# Mutating a minibinder against a putative cytosolic protein from Mammaliicoccus

The target was a putative cytosolic protein from Mammaliicoccus.

Target sequence: MNTNIMEFHYHFHVLRHYFECHDILEDHWKAQDTYSKNDAIVSLILFSTACYHYRRDNLVGAHKTYKKALQIAENNHDFNHLGIEKMQFITIINTQIMRILDGQKYENIQLPLTISCLQALETTYADFEFNYSLDVSDYIKHHHLMRDRTEVIESRKHAYHIRHSKQ

Starting binder: MSESEKIREFLKSIYELIEKFEGTEEEKQDLRMLALAYLLLDGDMGEEIYEALEKNPMSTEEYIEEFERRLKRYGQ

Co-folded model of the target and the binder:
């Protein structure tokens, strides 16, 4: 795993230093011989920036920045070189957008690490575990915001019968 | 000029302007973060940021507040 990417994850998950996250990712992005505003790493730069805005209660700015991060993530094939599981990352971005639209306060979140990235971080940083208490996946399950979201909203007319069939 | 070269030149110019501002290093880092985000959201906003930073003497804190307001309105 690239050292800059590991430093990013430490600053993001342990320190919550979104400015350092931005600087680390920008430097890594610009170090490439060619780079584009559509690269996968740009989605992560914008995601970190959106977290910064959300934490400062700039909900409109956060929403706009998350949406651009989502667009870029959807247009990139994978995020493995960043230590991130793409499909779970897309789900997390959508969850942040929904939380903003629902008027919820910022909460620390955990990026969906690949197994190899998580193992490398735990080997390199003794204190990496400190932010495991906030799990976006657990939050999503408890708030029923994932794959059943559309069924809950659009199926209110049918919820009456669905309850009987699921028993 | 390649897209990479254009981005590199533009960021260099903006960051050099911010370096000259009054403020803490933390405040300057905030402003650099906002400037990059604006550039990545929309090229027109990037140019507007450069012109604002070059022509209007404000403190770093005032620019942070101004650009956060612009970002909020831009999403409208």
């Amino acid at each position: 795993m690239n050292t800059n990417i590991m430093e990013f994850h430490y600053h993001f998950h342990v320190l919550r230093h979104y400015f350092e996250c931005h600087d680390i990712l920008e430097d890594h992005w610009k170090a490439q011989d060619t780079y584009s505003k559509n690269d996968a790493i740009v989605s992560l730069i914008l995601f970190s920036t959106a977290c910064y805005h959300y934490r400062r209660d700039n909900l409109v700015g956060a929403h706009k920045t998350y949406k651009k991060a989502l667009q870029i993530a959807e247009n990139n094939h994978d995020f493995n070189h960043l230590g991130i599981e793409k499909m779970q990352f897309i789900t997390i971005i959508n969850t942040q957008i929904m939380r903003i639209l629902d008027g919820q306060k910022y909460e620390n979140i955990q990026l969906p690490l690949t197994i190899s990235c998580l193992q490398a971080l735990e080997t390199t940083y003794a204190d990496f575990e400190f932010n495991y208490s906030l799990d976006v996946s657990d939050y999503i399950k408890h708030h029923h915001l994932m794959r059943d979201r559309t069924e809950v909203i659009e199926s209110r007319k049918h919820a009456y019968h669905i309850r009987h069939s699921k028993q | 000029m390649s897209e990479s070269e254009k981005i590199r030149e533009f960021l260099k110019s903006i960051y050099e302007l911010i370096e000259k501002f009054e403020g803490t290093e933390e405040e300057k880092q905030d402003l650099r973060m906002l400037a990059l985000a604006y550039l990545l959201l929309d090229g027109d906003m990037g140019e507007e940021i450069y012109e604002a930073l070059e022509k209007n003497p404000m403190s770093t804190e005032e620019y942070i507040e101004e650009f956060e307001r612009r970002l909020k309105r831009y999403g409208q």

All structures were computed, and every gain or loss in binding was predicted rather than measured.

## Tyrosine for Ile64, serine for Tyr74

With tyrosine in place of Ile64 and serine in place of Tyr74, the design ended up a weaker predicted binder. In the binder's fourth helix, Ile64 had grazed target Arg56, while Tyr74 had rested against target Lys64. The variant could not be placed reliably, so the starting design remained the baseline.

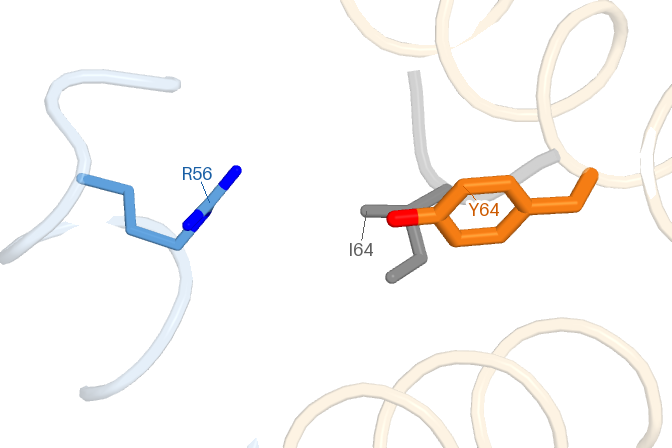
Tyrosine (orange) in place of Ile64 (gray), beside target Arg56 (blue). Here and below, any dashes link polar atoms that lie close in one sampled model; the text counts only contacts that most of the models share.

## Tyrosine for Glu3, isoleucine for Ser4

The variant with tyrosine in place of Glu3 and isoleucine in place of Ser4 showed poorer predicted binding. Both original first-helix residues had hydrogen-bonded to the backbone of a target loop, at Lys37 and Tyr35 respectively. No dependable complex emerged, perhaps partly because isoleucine lacks serine's hydrogen-bonding hydroxyl.

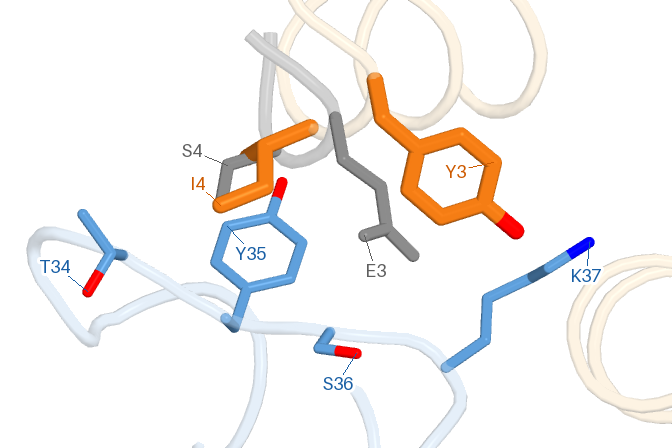
Tyrosine and isoleucine in place of Glu3 and Ser4, near target Tyr35, Ser36 and Lys37.

## Tryptophan for Leu11, proline for Glu68

A quick pass on tryptophan in place of Leu11 and proline in place of Glu68: they hurt predicted binding. Leu11 had brushed target Glu26, Trp29 and Lys30, and Glu68 had formed a salt bridge with target Arg56. Proline removes that charge and disrupts helices, although tryptophan's bulk could also explain the variant's uncertain placement.

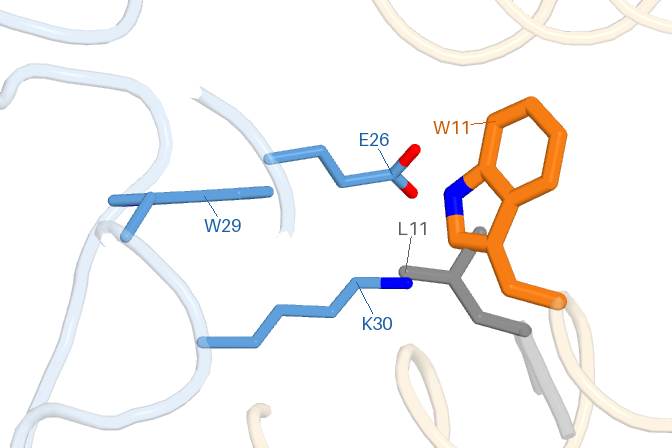
Tryptophan in place of Leu11, near target Glu26, Trp29 and Lys30.

## Glutamate for Arg32, leucine for Gly75

Let's talk about glutamate in place of Arg32 and leucine in place of Gly75. They weakened modelled binding and left the binder's position unresolved. Arg32 had only skimmed target His22, as had Gly75 target Lys64, so the contacts explained little.

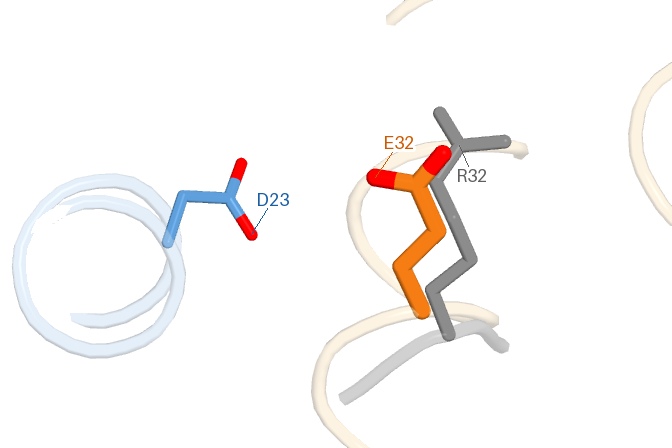
Glutamate in place of Arg32, near target Asp23.

## Isoleucine for Met33, asparagine for Gly75

Swapping in isoleucine in place of Met33 and asparagine in place of Gly75 gave a weaker predicted binder. Met33, in the second helix, had nestled among target Tyr18, Phe19, His22, Thr49 and Tyr52. Branched isoleucine may fit this aromatic pocket less well than flexible methionine, but with paired mutations and no trustworthy structure, that remained an inference.

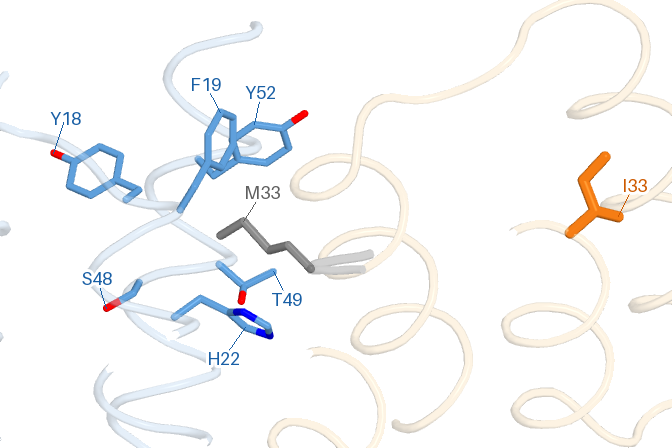
Isoleucine in place of Met33, among target Tyr18, Phe19, His22 and Tyr52.

## Aspartate for Ile7, isoleucine for Gly75

The variant carrying aspartate in place of Ile7 and isoleucine in place of Gly75 showed poorer computed binding. Ile7 had lain against target Trp29, Tyr35 and Lys37. The new contacts were uncertain, but burying a charge beside those aromatic rings would probably be costly.

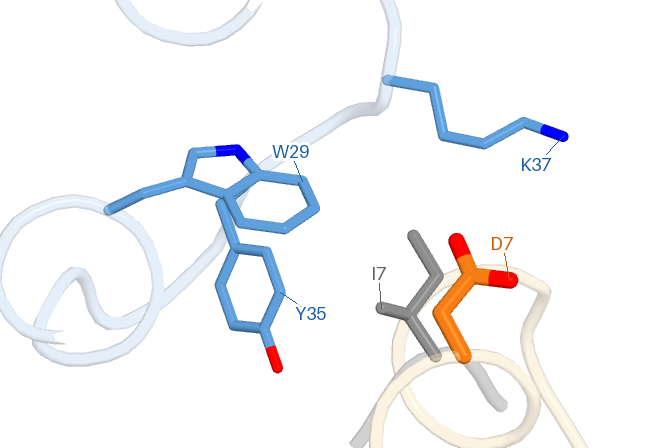
Aspartate in place of Ile7, near target Trp29, Tyr35 and Lys37.

## Glutamine for Met33, methionine for Leu39

A quick look at glutamine in place of Met33 and methionine in place of Leu39: predicted binding fell, with no clear docking position. Leu39 had made only glancing contact with target Lys37, whereas Met33 had filled the aromatic pocket. Glutamine is about as long as methionine, but its polar amide may suit that pocket poorly.

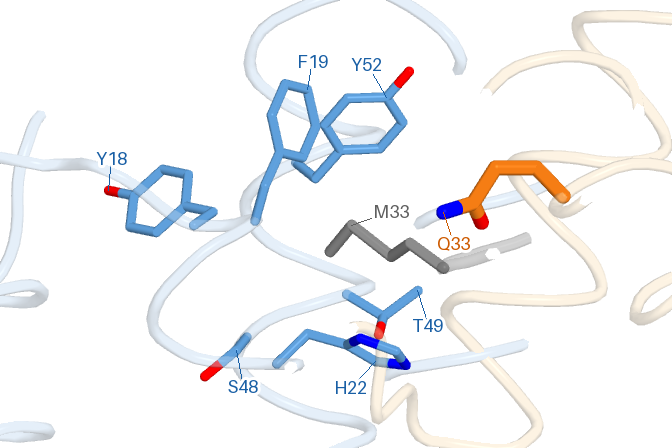
Glutamine in place of Met33, among target Tyr18, Phe19, His22 and Tyr52.

## Glutamine for Arg8 and Leu36

Consider glutamine in place of both Arg8 and Leu36. This hurt predicted binding, leaving the complex ill-defined. Arg8 had lightly touched target Lys30, Gln32 and Tyr35, while Leu36 had pressed against target His22 and Glu26. Making that closer contact polar was a plausible cause.

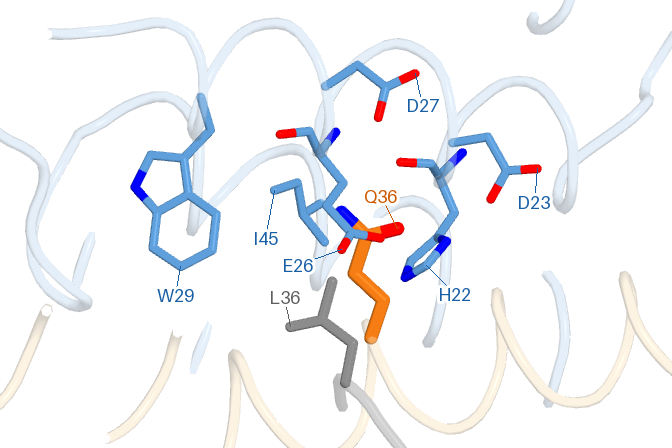
Glutamine in place of Leu36, near target His22, Glu26 and Trp29.

## Tyrosine for Leu39, aspartate for Leu40

With tyrosine in place of Leu39 and aspartate in place of Leu40, the binder ended up weaker in the predictions. Leu39 had been peripheral, but Leu40 had sat among target Trp29, Lys37, Val42 and Leu46. Aspartate would have to shed water to enter this largely greasy patch, possibly explaining why no convincing arrangement appeared.

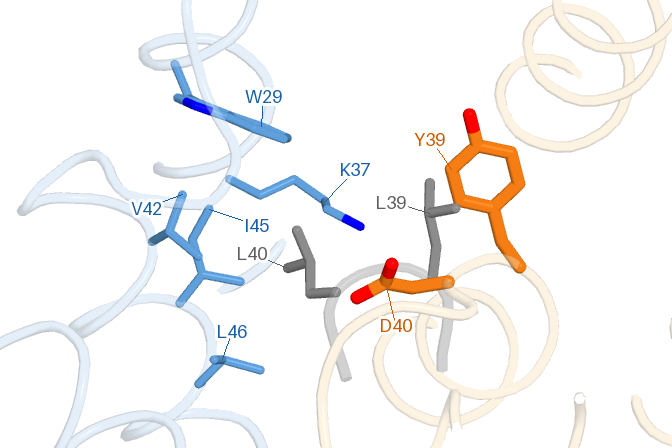
Tyrosine and aspartate in place of Leu39 and Leu40, near target Trp29, Lys37, Val42 and Leu46.

## Methionine for Ser4, lysine for Asp30

The variant with methionine in place of Ser4 and lysine in place of Asp30 showed poorer modelled binding. Ser4 had hydrogen-bonded with target Tyr35, and Asp30 had leaned on target Tyr52. Losing the hydroxyl or reversing the charge might account for the unreliable fit. The starting design was still the baseline.

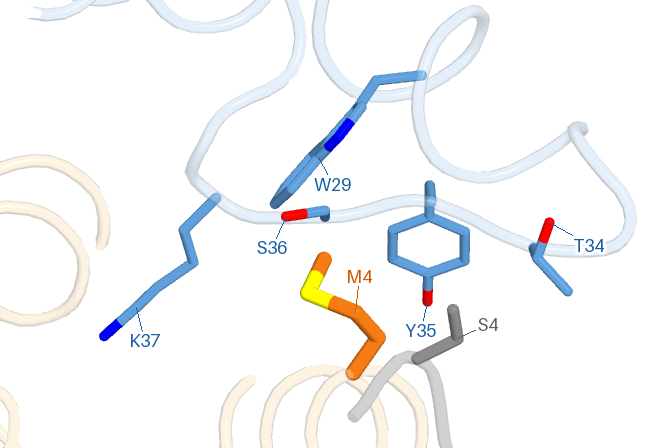
Methionine in place of Ser4, near target Trp29, Tyr35 and Lys37.

## Glutamine for Arg8, leucine for Met58

A quick pass on glutamine in place of Arg8 and leucine in place of Met58: they helped predicted binding greatly, and this variant became the baseline. Gln8 merely grazed target Tyr35, and binder loop position 58 had no steady target contact before or after.

The binder did shift, however. Its Asp42 gained salt bridges with target Lys37 and Lys68, and its Leu41 settled against target Leu46, while its Tyr74 left target Lys64. The added charge pairing and packing probably helped, though the mutations' own contacts did not explain the shift. Since Gln8 was tolerated here, glutamine in place of Leu36 became the likelier culprit in their earlier pairing.

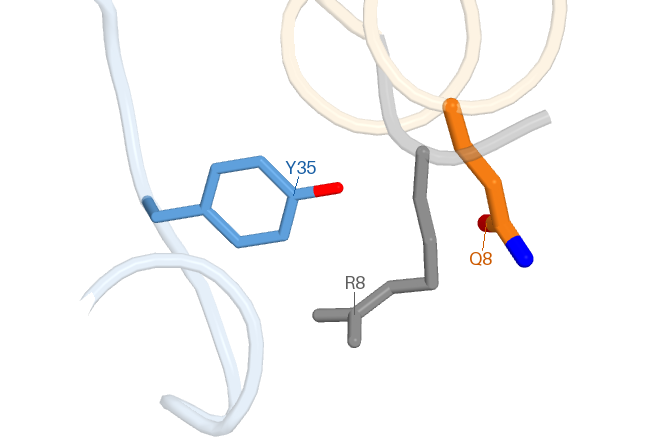
Glutamine in place of Arg8, near target Tyr35.

## Asparagine for Glu27, leucine for Glu47

Let's talk about asparagine in place of Glu27 and leucine in place of Glu47. They hurt predicted binding badly relative to the new baseline. Glu27 had rested on target His144, and Glu47 had no regular target partner. Removing negative charge might have mattered, but these contacts hardly explained losing a well-defined complex.

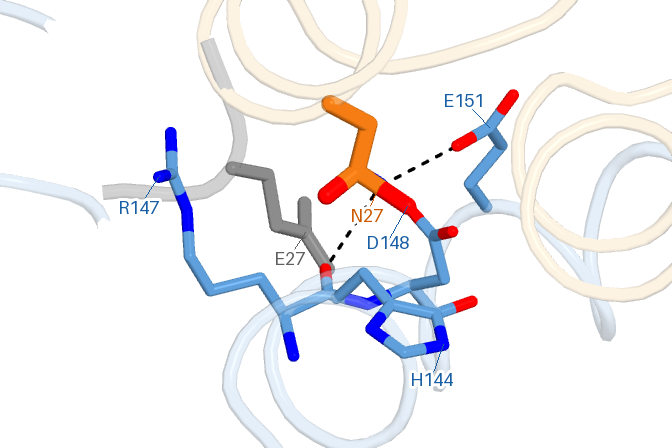
Asparagine in place of Glu27, near target His144 and Arg147.

## Asparagine for Glu3, alanine for Tyr15

Swapping in asparagine in place of Glu3 and alanine in place of Tyr15 gave a far weaker predicted binder, with no secure placement. Glu3 had touched target Ser36 and hydrogen-bonded to the backbone of target Lys37, which shorter asparagine might not reach. Tyr15 had offered target Glu26 both packing and a hydrogen bond, roles alanine's methyl group could hardly fill.

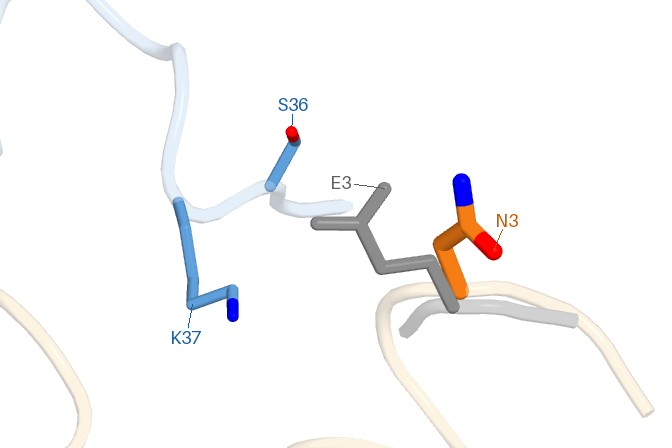
Asparagine in place of Glu3, near target Ser36 and Lys37.

## Tryptophan for Ile7, serine for Leu36

The variant with tryptophan in place of Ile7 and serine in place of Leu36 showed much poorer computed binding. In the baseline, both original residues had lain against target Trp29, among other partners. The new geometry was uncertain, but tryptophan may have crowded this patch while serine left a gap.

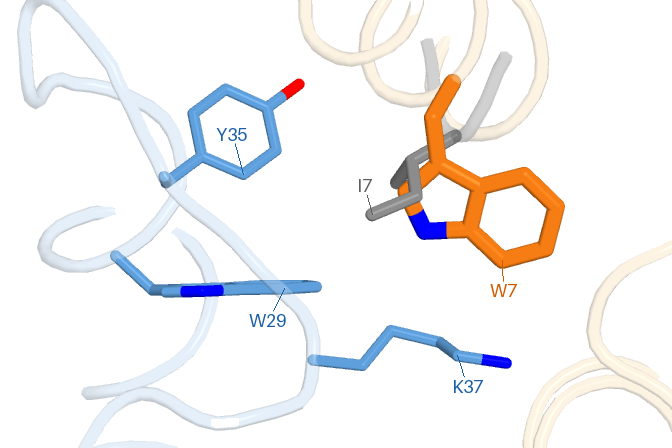
Tryptophan in place of Ile7, near target Trp29, Tyr35 and Lys37.

## Arginine for Ala52, valine for Ser59

A quick look at arginine in place of Ala52 and valine in place of Ser59: they helped predicted binding, and both were kept. Arg52, in the third helix, just reached target Asn58, where alanine had made no steady contact. The backbone hydrogen bond from Ser59 to target Arg156 disappeared with valine. Meanwhile, binder Glu48 traded a salt bridge with target Lys64 for a hydrogen bond to target Asn58. These exchanges did not clearly explain the gain.

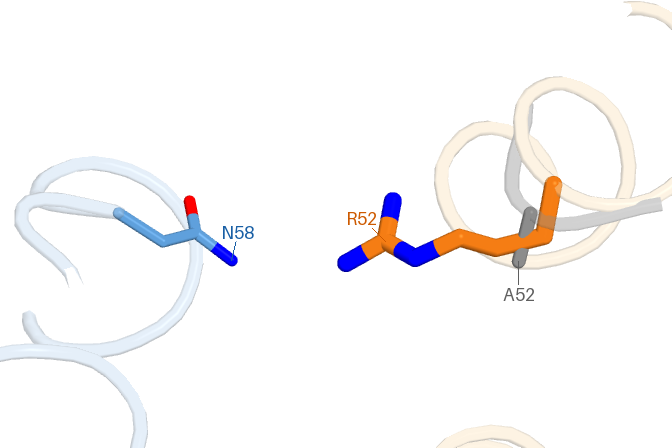
Arginine in place of Ala52, near target Asn58.

## What this target wants from a binder

The best design carried Gln8, Arg52, Leu58 and Val59, and was predicted to bind far better than the starting one.

Final binder: MSESEKIQEFLKSIYELIEKFEGTEEEKQDLRMLALAYLLLDGDMGEEIYERLEKNPLVTEEYIEEFERRLKRYGQ

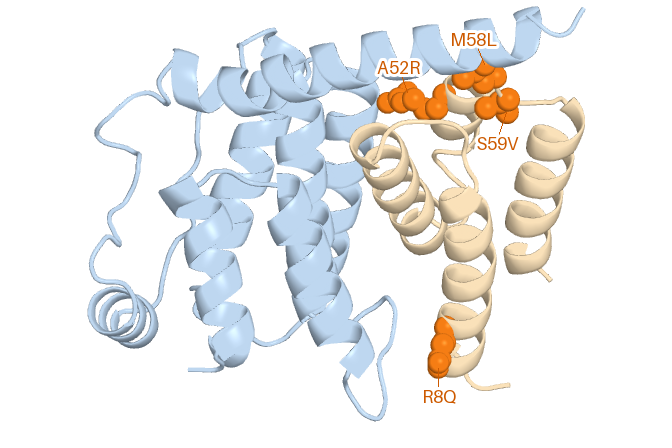
The final complex, with the target pale blue, the binder pale orange and the mutated side chains as orange spheres.

The predictions favored a binder with medium-sized hydrophobic side chains at the center of its interface: Met33 in the target's aromatic pocket, Ile7, Leu36 and Leu40 around target Trp29, and Leu41 against target Leu46.

Around that center, they favored hydrogen-bonding and acidic groups. Binder Glu3 and Ser4 held the target loop's backbone, Tyr15 bonded to target Glu26, and Asp30 to target Tyr52. Binder Asp42 paired with target Lys37 and Lys68, binder Asp44 with target Lys64, and binder Glu26 with target Arg56.

The predictions disfavored variants that made the central residues polar, reshaped them, or replaced the first helix's hydrogen-bonding side chains, although mutations always came in pairs, so individual blame stayed uncertain. Peripheral changes were not always safe, but the gains came from mutating positions with little or no side-chain contact with the target while keeping the hydrophobic center intact.